# Reading a nanobody interface with an ArsR family regulator

The target is an ArsR family transcriptional regulator from Planctomycetota, possibly just one domain of it. The binder is a 122-residue nanobody.

Target sequence: MTGDSQAGFCARLLRVLADHTRLRVVRMLLDGERRAGEIGRRLGIEKTLLSHHLRVLREAGVVVGRRVGKSVVYSLAPAMRTTAQRAAIDLGCCRLQFDQDGTPAGTSAAKREGTAQ

Starting nanobody: QVQLQESGGGLVQAGGSLRLSCAVSGSGFKIKEMDWYRQAPGKQRELVASLLSNGFTKYADSVKGRFTITRDNAKNTVYLQMNSLKPEDTAVYYCHALVVSRSDPDDYSQYWGQGTQVTVSS

Modelled complex:
């Protein structure tokens, strides 16, 4: 494969990720593997629509499935992971960094100020 | 079952080259991704290079321009050509495969080779 072909693959990956639902799926999977049913429930997506998005992501090499009993557990493909940055995907041509969840733990601590046991 | 066997490691002087091979055996699957990882003593295993079945390749920043991953489908073998080797490339190199069952396109599995030592001397 030439360097021009690599740019073409990168462009296709970006096009796949330029979708509201698929970005949310990827963001969720950055935190760990999930069963397909859990993904659907958390995102509020019907099974058929979710299956479509997961297939697009799977065929693009972004996610992989693993059969566990009657369920499929999804995770990011090994090639998409980076050890250097949490909440990021390495596309080779670029890295997509997602916002970190949550503010500092102070929000929870503020609710419990001066708490007795 | 899928089995991976690495070969081609050894001792080489800095600036030299080596080509690692990973032979894939087994049936009932399609290869979706082939990867090379490495692990130096006292360090975490790191991804070095990936080759997806669609031809997409990815490299760690530390090896870009020096290492090339390729595949020979007829021999069911993946290669890592390592040029301009440096002492910091010294590690055990592991072949890794992501495969999918031919009978269940949702059922992926991961397999590892035993590793091959690469030592780069100054």

The site combines a helical patch (Gln6, Phe9, Leu13), a short helix and loop from Pro78 to Thr82, the stretch around Asp90, and a strand from Val63 to Arg67 with Arg58 nearby. The nanobody's CDR2 covers the helical patch and reaches Asp90, while CDR3 lies along the strand. Numbering is sequential along each chain and follows no antibody scheme.

Every structure and effect on binding described here is a computational prediction, not a measurement. Each variant makes one substitution in the running best and is compared with it.

## 1. Asp104Asn

Binder Asp104, in CDR3, forms a salt bridge with target Arg67. Replacing it with asparagine is predicted to be strongly deleterious, and the variant cannot be placed reliably on the target. Asparagine keeps the shape but drops the charge, so the ion pair probably matters.

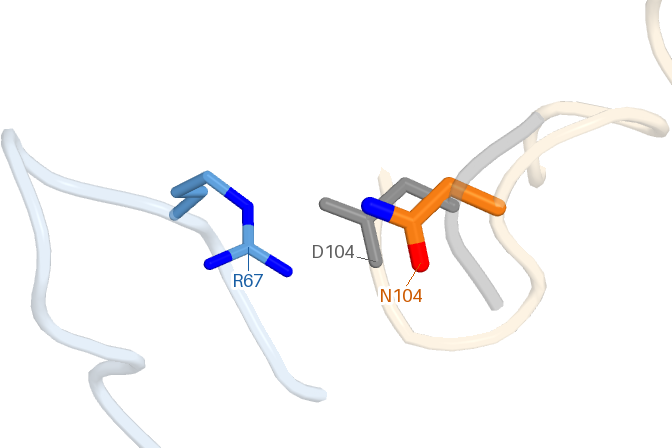
Asp104Asn beside target Arg67, with the old side chain gray, the new one orange and target residues blue. Here and below, any dashes link polar atoms that lie close in one sampled model; the text counts only contacts that most of the models share.

## 2. Asp104Ser

The same Arg67 partner now becomes a small, polar serine. This variant ranks far worse, again without a dependable binding position. Both neutral replacements fare badly, suggesting that hydrogen bonding alone cannot stand in for the carboxylate.

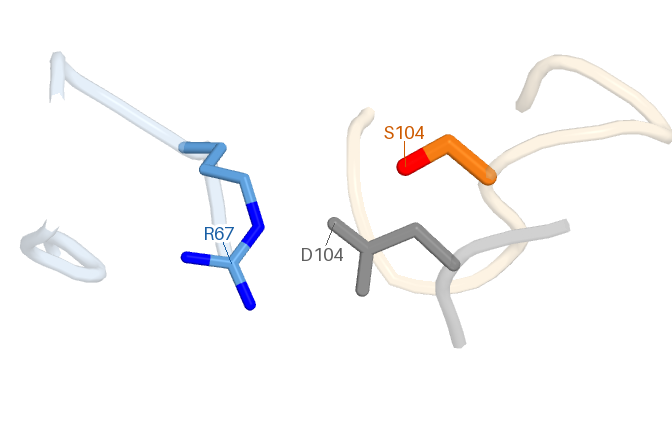
Asp104Ser and target Arg67.

## 3. His96Trp

His96, at the start of the binder's CDR3, rests against target Pro78. Tryptophan here is predicted to be very harmful. No convincing complex emerges, perhaps because the larger ring has no room beside the proline.

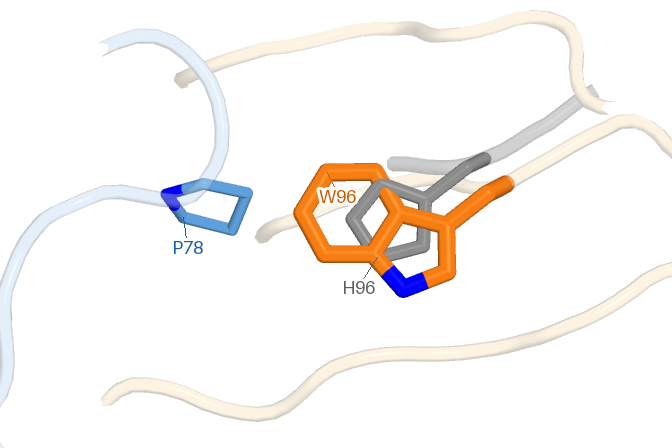
His96Trp next to target Pro78.

## 4. Asp106Val

Binder Asp106 makes salt bridges with target Arg58 and Arg67 and touches Val72. Substituting valine is predicted to be beneficial, and this variant becomes the running best.

Valine gives up the salt bridges and simply leans against Arg58. An arginine offers a hydrocarbon stem as well as a charge, and a small nonpolar neighbor may use it without the cost of stripping water from a carboxylate.

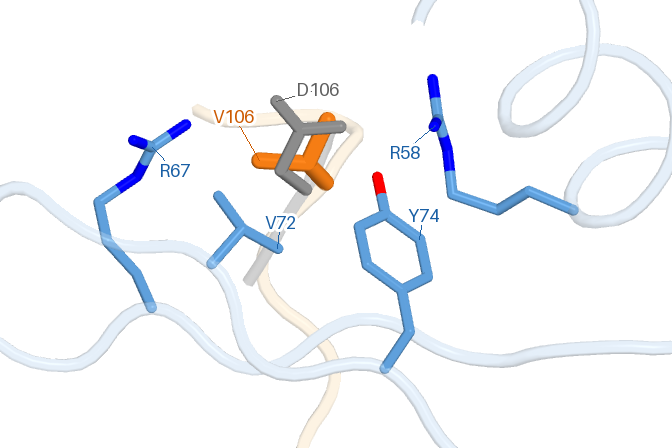
Asp106Val among target Arg58, Arg67, Val72 and Tyr74.

## 5. Pro105Met

The backbone of binder Pro105 hydrogen-bonds to target Arg58. A change to methionine is predicted to be neutral, so proline stays. Methionine only grazes Arg58, and binder Val106 loses its contact with that arginine. The contacts do not explain why these losses cost nothing apparent.

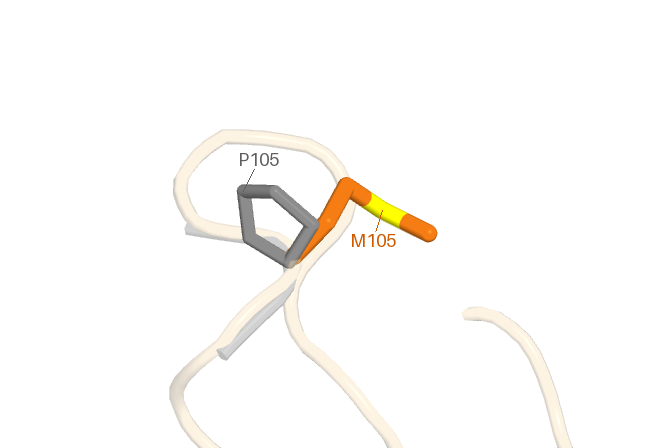
Pro105Met, with no target residue close enough to draw.

## 6. Glu33Gln

Glu33, in the binder's CDR1, lies against target Pro78 and Ala79 and hydrogen-bonds to the Ala79 backbone. With glutamine, the design ranks worse.

The amide hardly reaches Ala79. CDR2 gains contacts with target Phe9 and Gln6, but loses its touch on Leu13 and hydrogen bonds involving Gln6 and Arg81. The carboxylate is plausibly the better acceptor for the backbone NH at the start of this short helix.

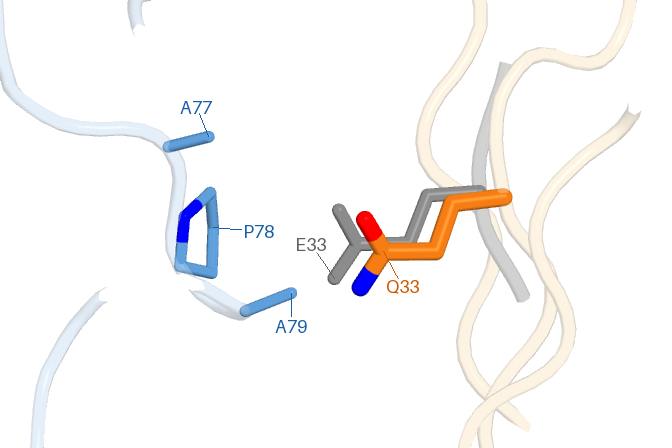
Glu33Gln beside target Ala77, Pro78 and Ala79.

## 7. Lys58Asn

In the running best, binder Lys58 in CDR2 hydrogen-bonds to the backbone of target Ala79 and Arg81 and lies against Ala79 and Asp90. Asparagine is predicted to be helpful and is carried forward alongside Val106.

It hydrogen-bonds to the Ala79 and Asp90 backbones and to Thr82, which it also nestles against. Binder Leu47 now meets target Pro78 and Thr82, and binder Leu98 moves from Val64 to Pro78. A short amide that both donates and accepts hydrogen bonds may let the surfaces sit closer.

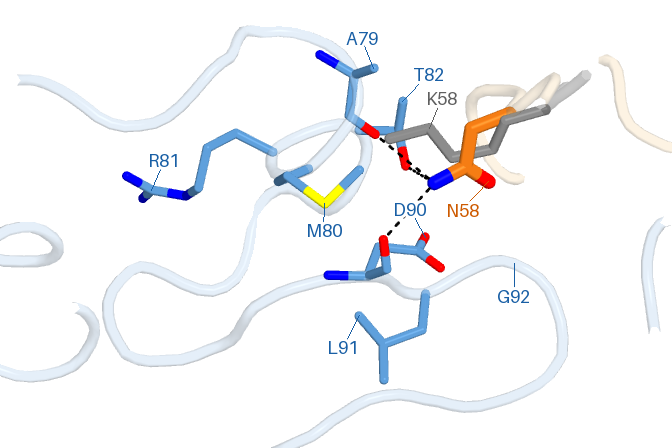
Lys58Asn near target Ala79, Arg81, Thr82 and Asp90.

## 8. Gln110Ser

Binder Gln110, in CDR3, has no persistent contact with the target. Shortening it to serine is predicted to be highly deleterious.

Serine makes no lasting contact either. Elsewhere, binder Phe56 picks up target Gln6, and a contact between binder Val106 and target Arg67 disappears. These shifts hardly explain so large an effect, though glutamine might support the loop's shape.

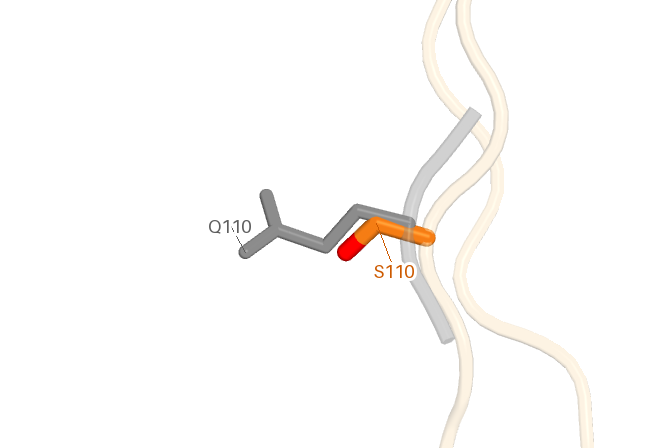
Gln110Ser, with no target residue near enough to show.

## 9. Tyr108Arg

Binder Tyr108 lies over target Val64, Gly65 and Arg66, and its backbone hydrogen-bonds to that of Gly65. The arginine variant ranks far worse and has no reliable placement. It probably suffers both from losing a flat ring that covers the strand and from bringing positive charge to an arginine-rich surface.

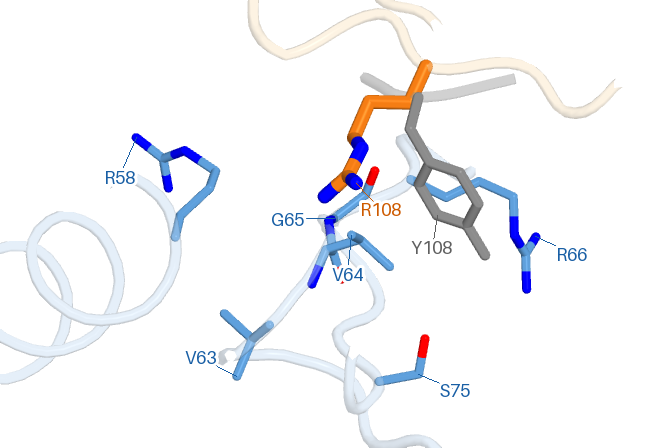
Tyr108Arg, overlaid on the earlier design's pose, with target Arg58, Val64, Gly65 and Arg66.

## 10. Ser50Phe

Ser50, in the binder's CDR2, touches target Ala79. Putting phenylalanine here is predicted to be severely harmful.

The ring still meets Ala79, but binder Phe56 loses target Leu13 and Met80, and binder Leu47 loses Pro78. New contacts with target Phe9, Gln6 and Val64 evidently do not compensate. The added bulk probably pushes neighboring residues out of position.

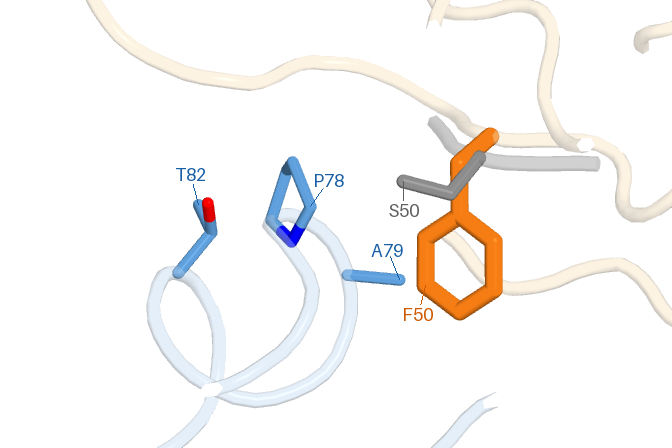
Ser50Phe with target Pro78, Ala79 and Thr82.

## 11. Ser109Arg

Binder Ser109, in CDR3, makes no sustained target contact. With arginine in its place the design ranks better, and the substitution joins Val106 and Asn58 in the running best. Arginine also stays clear of the target, so the contacts leave this gain unexplained. An effect on loop conformation is one possibility.

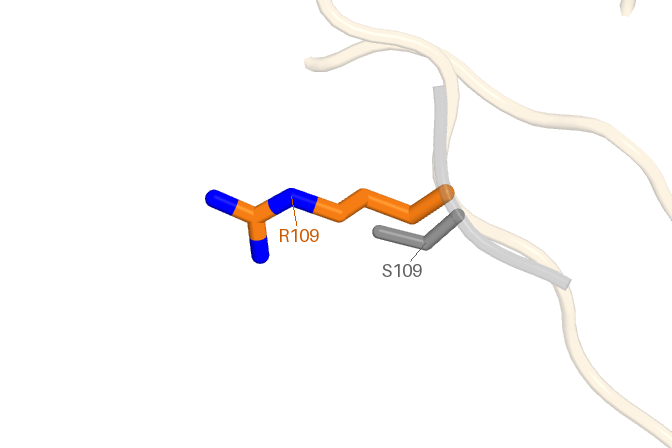
Ser109Arg, with no target residue within drawing range.

## 12. Asn58Thr

Binder Asn58 hydrogen-bonds to target Thr82 and to the Ala79 and Asp90 backbones, while resting against Thr82 and Asp90. Threonine is predicted to be strongly deleterious, and the modelled complex becomes uncertain. Its shorter, branched side chain probably cannot span the same partners.

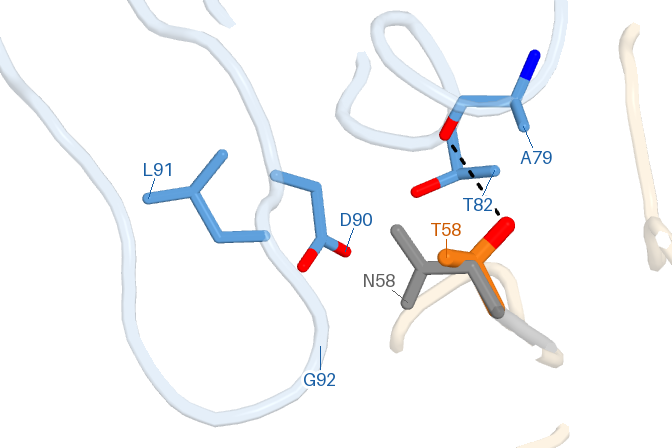
Asn58Thr among target Ala79, Thr82 and Asp90.

## 13. Gly55Leu

Gly55, in the binder's CDR2, makes a backbone hydrogen bond with target Gln6. Leucine ranks far worse, leaving no trustworthy binding position. The turn may need backbone angles that favor glycine, or a side chain may collide with the target helix.

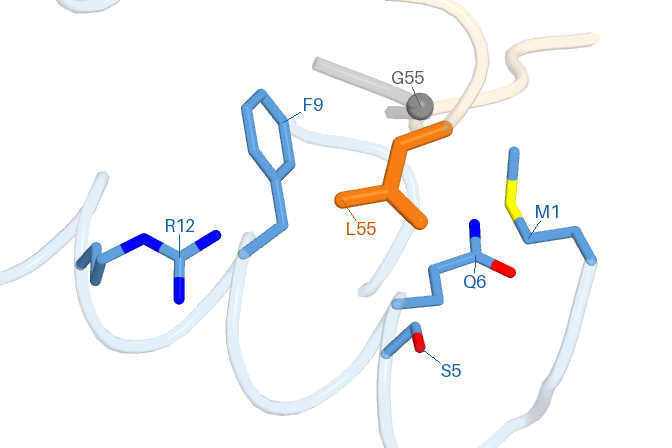
Gly55Leu near target Ser5, Gln6, Phe9 and Arg12.

## 14. Asn58Gln

Binder Asn58, which links target Ala79, Thr82 and Asp90, is lengthened by a methylene. The substitution is predicted to be very harmful.

Glutamine keeps the hydrogen bonds to the target backbone but loses Thr82. Despite new contacts with target Phe9, Gln6 and Val64, binder Gly55 loses its bond to Gln6, Phe56 leaves Leu13, and Leu52 leaves Ala79. Taken with lysine and threonine, this suggests the site needs an amide at just the right reach.

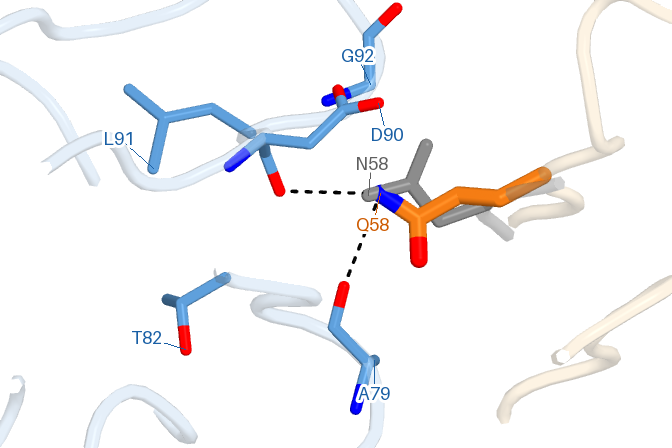
Asn58Gln with target Ala79, Thr82 and Asp90.

## 15. Leu98Asn

Leu98, in the binder's CDR3, sits against target Pro78. Asparagine is predicted to be markedly deleterious, and no dependable complex is found. Proline's ring offers an amide no hydrogen-bond partner, so the loss of a hydrophobic contact is a likely cause.

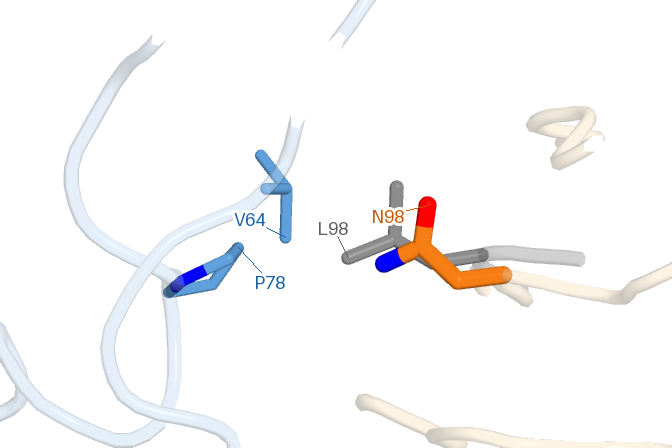
Leu98Asn, superimposed on the earlier design's pose, with target Val64 and Pro78.

## 16. Val106Asp

Binder Val106, which leans on target Arg58, reverts to the starting aspartate. The variant ranks far worse and cannot be positioned with confidence. The direction agrees with variant 4, but aspartate did allow a defined complex in the starting design, so its cost appears to depend on the other substitutions.

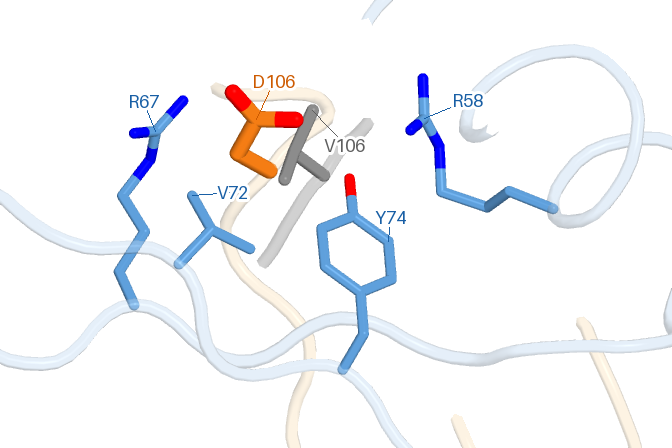
Val106Asp, overlaid on the earlier design's pose, with target Arg58, Arg67, Val72 and Tyr74.

## 17. Asn54Thr

Binder Asn54, in CDR2, lies against target Phe9. Threonine is predicted to be harmless but no improvement, so asparagine is kept. The new side chain only brushes target Phe9 and Glu59, suggesting that this edge contact contributes little.

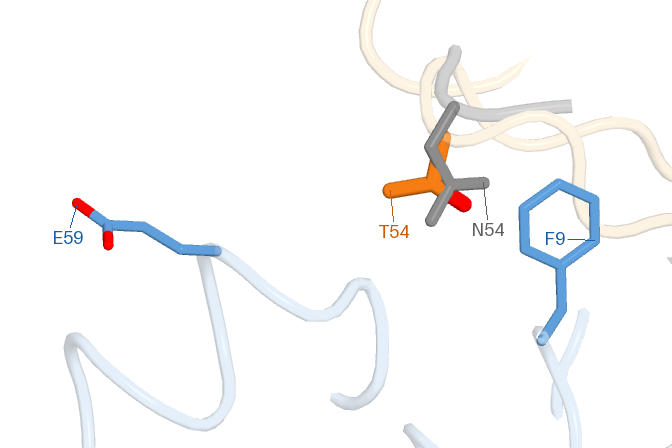
Asn54Thr beside target Phe9 and Glu59.

## 18. Val106Lys

Lysine now replaces the binder valine that touches target Arg58. It is predicted to be strongly harmful, with no settled placement on the target. Repulsion from Arg58 and Arg67 is plausible, but since aspartate also ranks below valine, the broader preference seems to be for a compact, uncharged side chain.

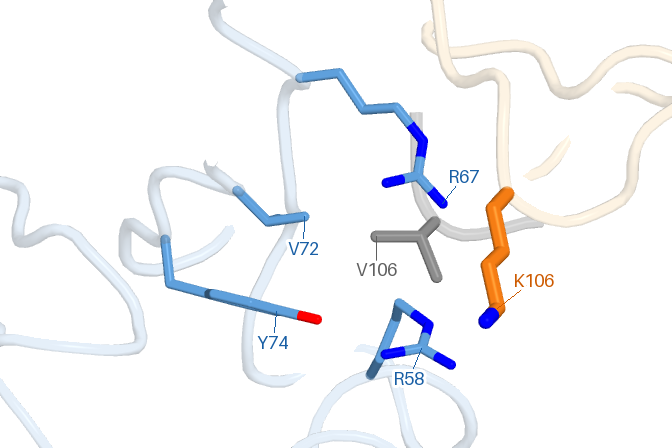
Val106Lys, superimposed on the earlier design's pose, with target Arg58, Arg67, Val72 and Tyr74.

## What this target wants from a binder

The best design comes from variant 11 and carries Lys58Asn, Asp106Val and Ser109Arg. It ranks far better than the start, and its interface is predicted with confidence.

Final nanobody: QVQLQESGGGLVQAGGSLRLSCAVSGSGFKIKEMDWYRQAPGKQRELVASLLSNGFTNYADSVKGRFTITRDNAKNTVYLQMNSLKPEDTAVYYCHALVVSRSDPVDYRQYWGQGTQVTVSS

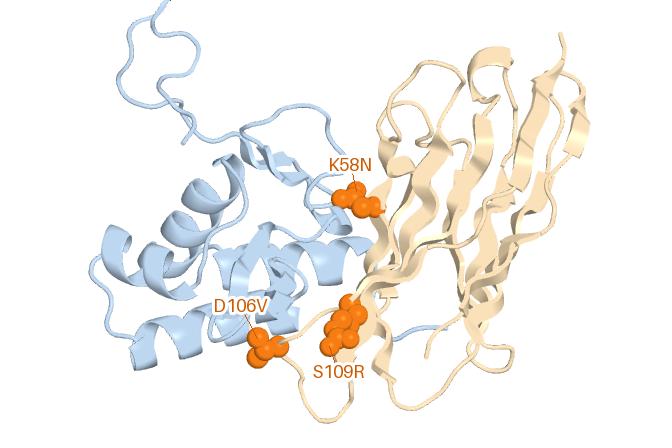
The final complex, with the target pale blue, the binder pale orange and side chains that differ from the start as orange spheres.

Along the target's strand, the predictions favor a carboxylate at binder position 104 to pair with Arg67, and tyrosine at 108 to cover Val64 and Gly65. At 106 they favor a small hydrophobic residue over either charge, even with arginines close by.

Around target Pro78 to Thr82, they favor a close fit from the binder: Glu33 bonding to the Ala79 backbone, a small residue at 50, hydrophobic Leu98 against Pro78, and Asn58 linking Ala79, Thr82 and Asp90. At the helical patch, binder Gly55 is best left as it is. Binder Phe56 covers target Phe9, Leu13, Met80 and Leu91 in the final model, though no variant tests it directly.

Binder positions 54 and 105 tolerate the substitutions tried, while Arg109 and Gln110 are preferred for reasons the contacts do not reveal. The predictions argue against adding bulk at 50, 55 or 96, neutralizing 33 or 104, putting positive charge at 106 or 108, making 98 polar, or changing the reach of Asn58.